# Antibody variants against a Bacillales DUF2283 domain-containing protein

The binder, an antibody Fv, covered a group of beta strands and an adjoining acidic loop on a DUF2283 domain-containing protein from Bacillales. The heavy chain (HC) lay mainly against the strands, and the light chain (LC) faced the loop.

Target sequence: MCHDHKKDFLKNLPVNYPLGVVYLNGVPVRVSTFLNQNHETGLAYFMDEEGQAVVIDIAKIDGIGFGETEVG

Starting design: VH: QVQLVQSGAEVKKPGSSVKVSCKASGGDFNRIVISWVRQAPGQGLEYLGEVLVVDGVSNYNKKFKGRVTITADKSTSTAYMELSSLRSEDTAVYYCARQLVVEPGSTNRDLYWGQGTMVTVSS VL: DVVMTQSPLSLPVTLGQPASISCRSSQSGPDSILKFSFNWFQQRPGQSPRRLIYKASERASGVPDRFSGSGSGTDFTLKISRVEAEDVGVYYCMQYLEGQPTFGQGTKLEIK

All structures were modeled, and every verdict on binding is a prediction drawn from them, not a measurement. Numbering is sequential along each chain, and residues without an HC or LC label belong to the target. Each design was compared with the baseline, the best design up to that point.

1. The substitution P to M at position 104 in HC CDR3 replaced a proline that rested against target L24, V29, V54 and I56. The calculation strongly disfavored it and gave no reliable pose. Methionine is also hydrophobic, so proline's compact shape or its restraint on the loop probably mattered.

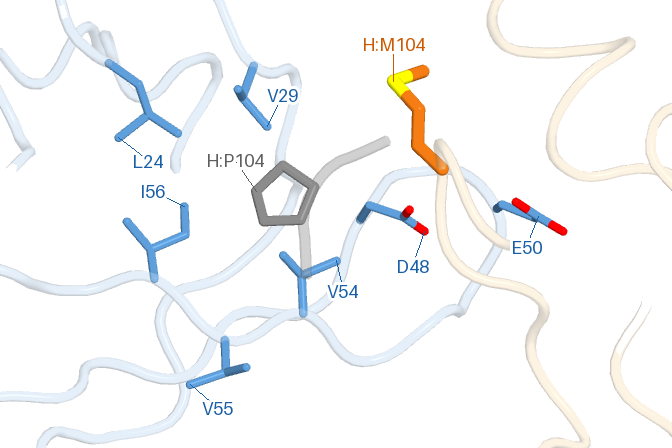
HC P to M at position 104, overlaid on the baseline pose near L24, V29, V54 and I56, with the old side chain gray, the new orange and target residues blue. These views use one predicted model apiece and draw its polar contacts as dashes; only those that persist from model to model count as bonds in the text.

2. This design combined Q to Y at position 99 with L to I at position 100 in HC CDR3. The glutamine had hydrogen-bonded to target Q52 and the backbone of G51 and A53, and the leucine's backbone to Q52. The pair scored far below the baseline and could not be placed confidently. Tyrosine may have disrupted that network, though neither change was tested alone.

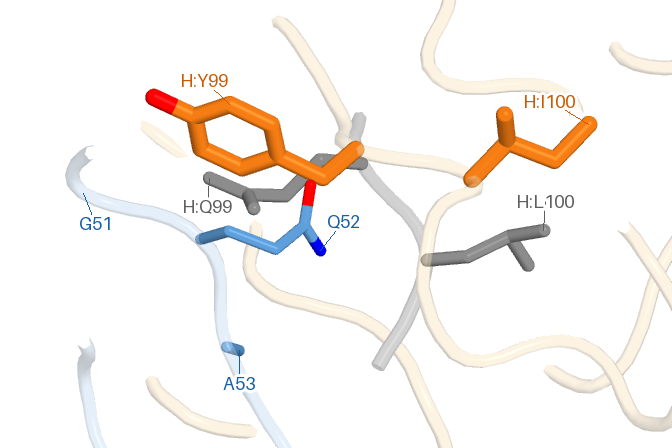
HC Q to Y at position 99 and L to I at position 100, overlaid on the baseline pose beside G51, Q52 and A53.

3. HC took L to Y at position 100 and V to Y at position 102. Both original residues contacted target Q52, and the valine formed backbone hydrogen bonds with A53 and V55, as neighboring beta strands do. The design was heavily disfavored, with no dependable pose. Either large ring could have crowded this pairing.

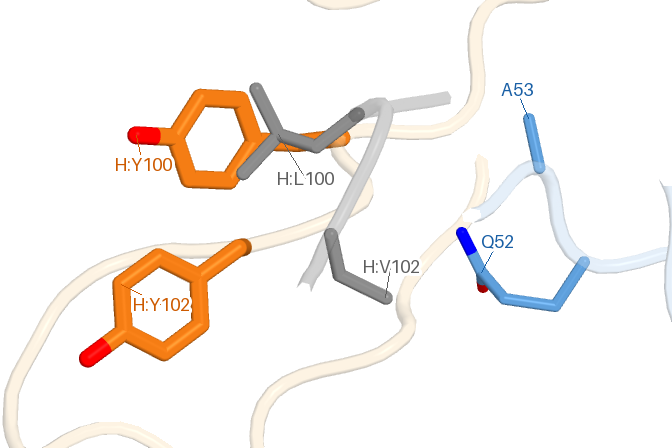
HC L to Y at position 100 and V to Y at position 102, overlaid on the baseline pose near Q52 and A53.

4. In LC CDR1, S to G at position 28 accompanied S to M at position 37. The first serine made no consistent target contact, and the second grazed E49 and E50. The result fell far below the baseline, its pose unresolved. Such slight contacts do not explain the loss.

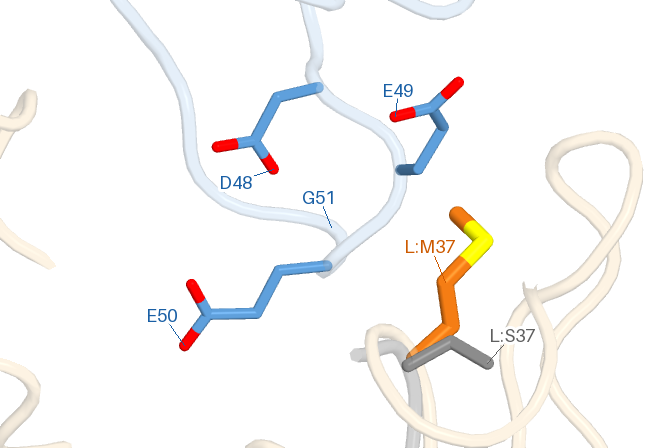
LC S to M at position 37, overlaid on the baseline pose beside E49 and E50.

5. The HC substitutions were R to G at position 31 in CDR1 and E to D at position 103 in CDR3. Both old residues brushed target V55, and the glutamate also V54. The calculation strongly disfavored the pair and settled on no pose. Altered loop shape is possible, but the contacts offer no explanation.

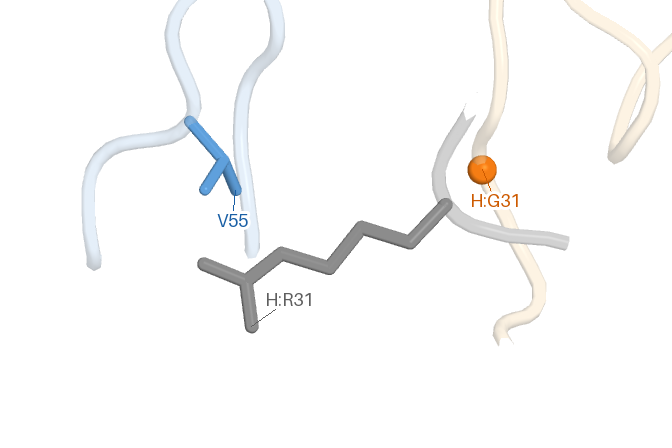
HC R to G at position 31, overlaid on the baseline pose near V55.

6. In HC CDR2, N to K at position 59 replaced a residue that only just reached target N16. It scored far below the baseline, without a trustworthy pose. A longer, charged side chain may fit poorly here, although that faint contact reveals little.

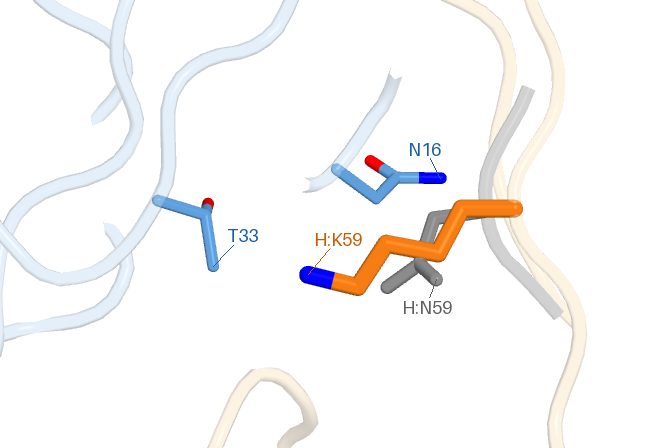
HC N to K at position 59, overlaid on the baseline pose near N16 and T33.

7. R to Q at position 109 in HC CDR3 came with K to Y at position 55 in LC CDR2. The arginine had formed a salt bridge with target E50 and touched Q52, while the lysine lay against E50. This design was strongly disfavored and could not be positioned reliably. Removing positive charges beside an acidic loop plausibly hurt, though each substitution's share is unknown.

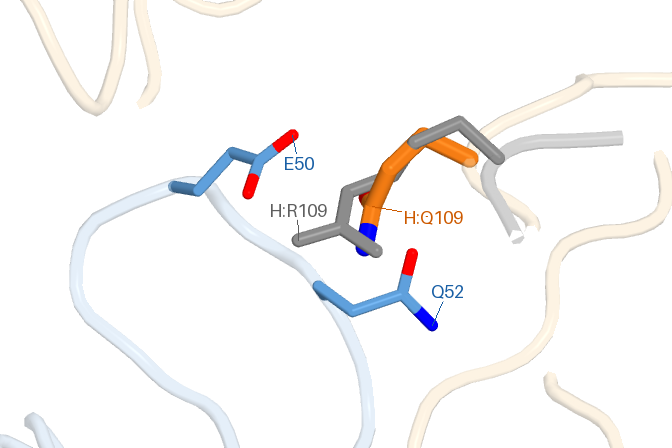
HC R to Q at position 109, overlaid on the baseline pose beside E50 and Q52.

8. With the starting design still the baseline, S to R at position 32 changed an LC CDR1 residue lacking any persistent target contact. The calculation favored it, and it became the baseline. The arginine formed a salt bridge with target E49 and leaned against R30. That attraction apparently outweighed both the nearby like charge and a lost hydrogen bond from HC Q99 to the A53 backbone.

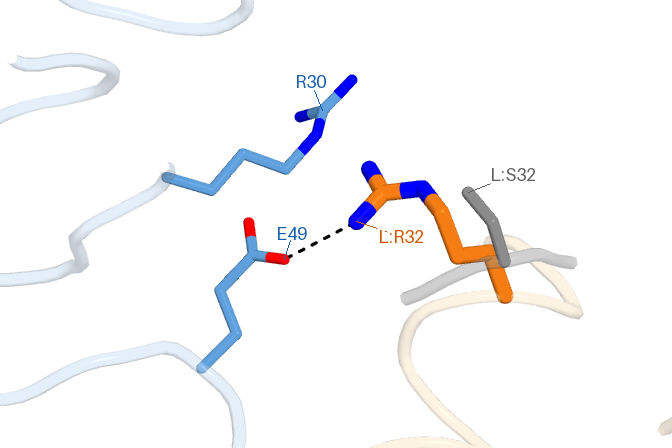
LC S to R at position 32, with R30 and E49.

9. V to S at position 102 altered the HC valine that touched target Q52 and paired with A53 and V55. The design scored far below the baseline, and no convincing pose emerged. Serine can make the same backbone bonds, so valine's nonpolar bulk or preference for strand geometry probably contributed.

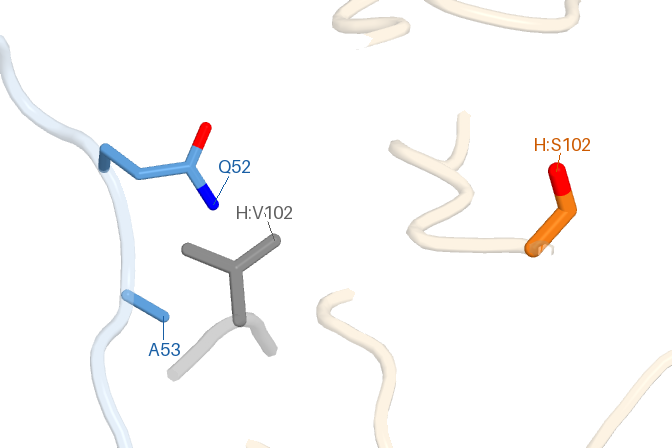
HC V to S at position 102, overlaid on the baseline pose near Q52 and A53.

10. HC P to M at position 104 was combined with LC R to D at position 32. The proline had covered the hydrophobic patch around target V29, and the arginine had bridged to E49. The combination was heavily disfavored, leaving the pose uncertain. Methionine alone had been costly in design 1, so the charge reversal's effect cannot be read here.

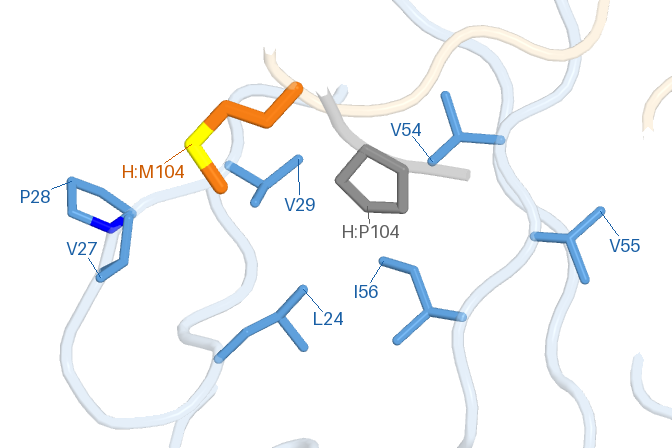
HC P to M at position 104, with L24, V29, V54 and I56.

11. D to F at position 55 in HC CDR2 joined F to A at position 36 in LC CDR1. The aspartate had touched target N36, while the LC phenylalanine by now only skimmed E50. The pair scored above the baseline and was carried forward. HC F55 spread across N36, Q37, N38 and Y45, and LC A36 met E49, although HC L52 lost contact with Y45 and HC V57 with V15 and N36. The ring's broader coverage may have helped, but the alanine could also have contributed.

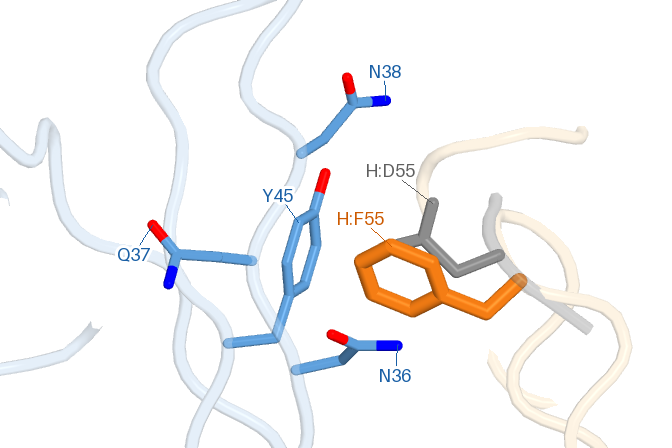
HC D to F at position 55, with N36, Q37, N38 and Y45.

12. LC received A to K at position 36 and, in CDR3, Y to W at position 96. The alanine had contacted target E49, and the tyrosine M47, E50 and G51. The design scored about level with the baseline and was not kept. Lysine made a salt bridge with E49, and tryptophan retained the tyrosine's partners. The bridge may have merely repaid the cost of shedding water.

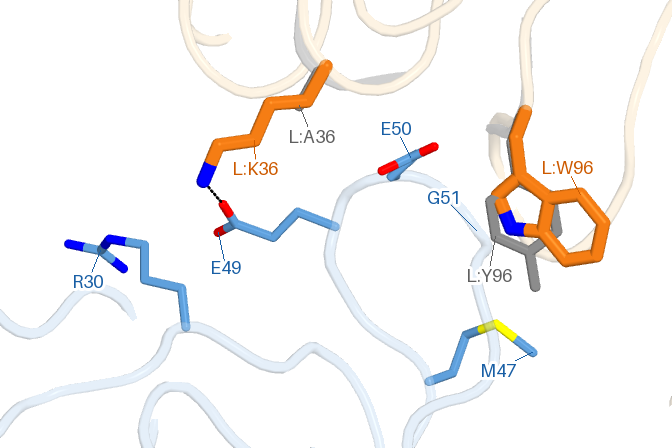
LC A to K at position 36 and Y to W at position 96, with M47, E49, E50 and G51.

13. L to P at position 100 in HC was paired with P to R at position 101 in LC CDR3. The leucine's backbone had bonded to target Q52, whereas the LC proline had no stable contact. The calculation favored this design, making it the baseline. HC P100 kept the backbone bond, and LC R101 lay against G51, hydrogen-bonding to its backbone. HC L52 regained Y45, HC V57 regained V15, and HC R109 added a hydrogen bond to Q52. A stiffer HC loop, the new arginine's reach, or both could account for the gain.

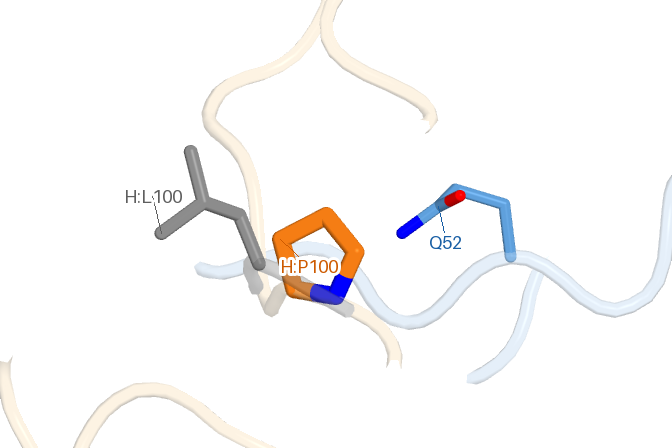
HC L to P at position 100, with Q52.

14. In HC CDR2, S to R at position 58 replaced a serine whose backbone hydrogen-bonded to target N16. The calculation showed no clear preference, so serine stayed. Arginine only grazed N16, suggesting that its long side chain found no useful partner.

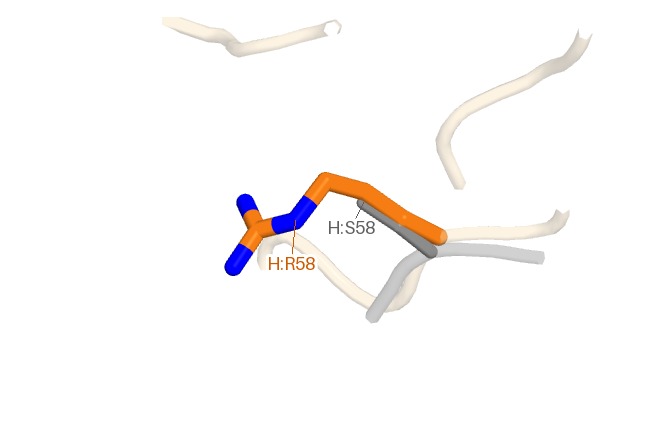
HC S to R at position 58, with no target residue near enough to draw.

15. V to N at position 102 changed the HC residue lying against target Q52 and paired with A53 and V55. It scored below the baseline and was dropped. The backbone bonds survived, but the Q52 packing disappeared. HC R109 lost its E50 packing and Q52 hydrogen bond, and LC I33 left E49, although LC K55 gained a salt bridge with E50. Valine's side chain probably helped seat the surrounding interface.

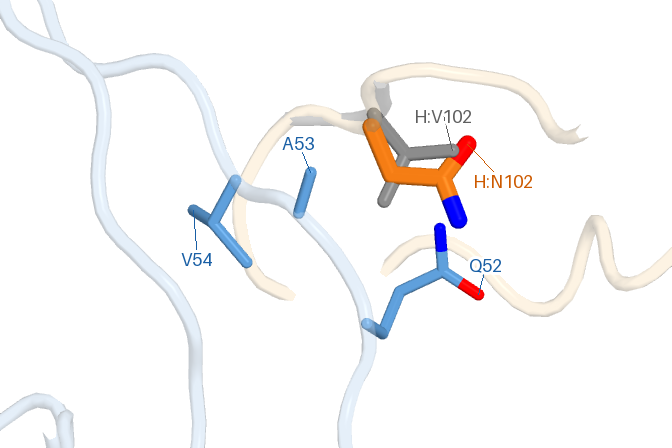
HC V to N at position 102, with Q52, A53 and V54.

16. HC V to L at position 102 accompanied LC R to D at position 32. The valine had engaged target Q52, A53 and V55, while the arginine, beside R30, now bridged to E49 and E68. The calculation strongly disfavored the pair. Leucine kept the valine's contacts and aspartate bridged to R30, but the pose shifted and HC R109 lost Q52. Either leucine's different shape or the loss of the acidic partners could have been responsible.

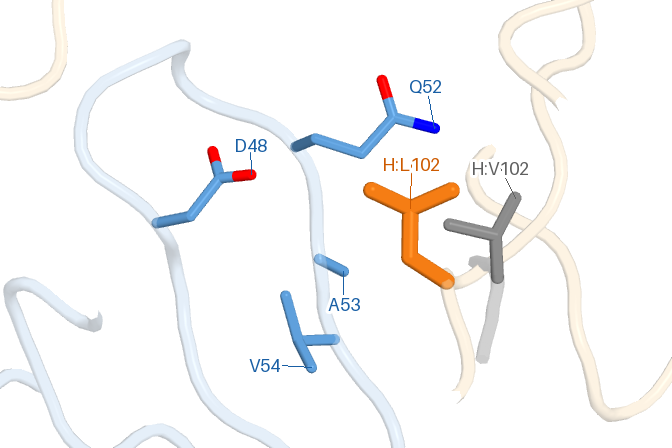
HC V to L at position 102, with D48, Q52, A53 and V54.

17. In the LC framework, Y to H at position 54 replaced a tyrosine in marginal contact with target E50. The design roughly tied with the baseline and was not adopted. Histidine hydrogen-bonded to E50 and HC Q99 to the G51 backbone, while LC I33 lost E49. These changes may have offset one another.

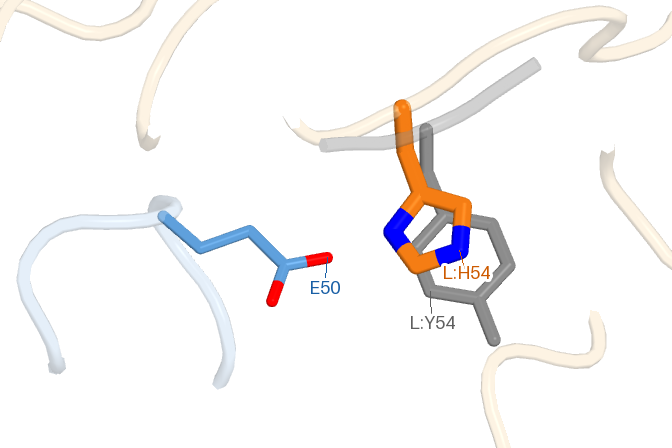
LC Y to H at position 54, with E50.

Design 13 was the best overall, scoring far above the start with a confidently predicted interface. Its retained substitutions gave it HC F55, HC P100, LC R32, LC A36 and LC R101.

Final design: VH: QVQLVQSGAEVKKPGSSVKVSCKASGGDFNRIVISWVRQAPGQGLEYLGEVLVVFGVSNYNKKFKGRVTITADKSTSTAYMELSSLRSEDTAVYYCARQPVVEPGSTNRDLYWGQGTMVTVSS VL: DVVMTQSPLSLPVTLGQPASISCRSSQSGPDRILKASFNWFQQRPGQSPRRLIYKASERASGVPDRFSGSGSGTDFTLKISRVEAEDVGVYYCMQYLEGQRTFGQGTKLEIK

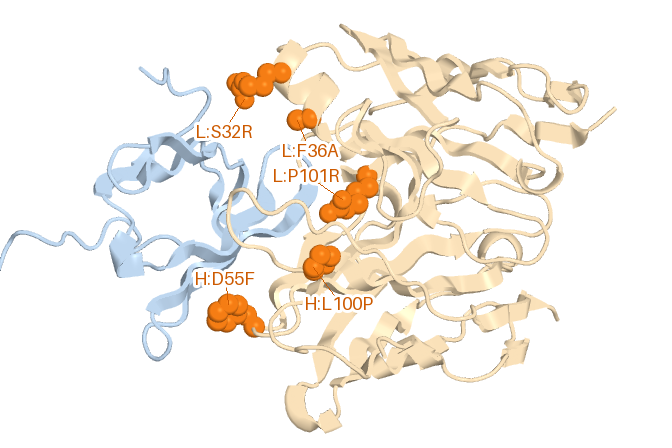
The final complex, with the target pale blue, the binder pale orange and side chains that differ from the start as orange spheres.

Against this target, the predictions favor an HC CDR3 that pairs with the strand from Q52 to V55 and carries compact nonpolar side chains. HC V101 lay against Y45 and that strand, HC V102 supplied the backbone pairing, and HC P104 covered V29 and I56. Nearby, the preferred design placed hydrophobic HC L52, HC V54 and HC F55 around Y45, and aromatic LC Y96 against M47.

Around the acidic loop, the predictions favor long, positive side chains: LC R32 at E49 and E68, HC R109 and LC K55 at E50, and LC R101 at G51. Only LC R32 among these was tested alone. The calculations argue against serine or asparagine at HC 102, methionine at HC 104 and lysine at HC 59. Paired substitutions also caution against tyrosines along the strand pairing and against removing positive charge near the loop. An extra salt bridge or hydrogen bond did not always improve predicted binding.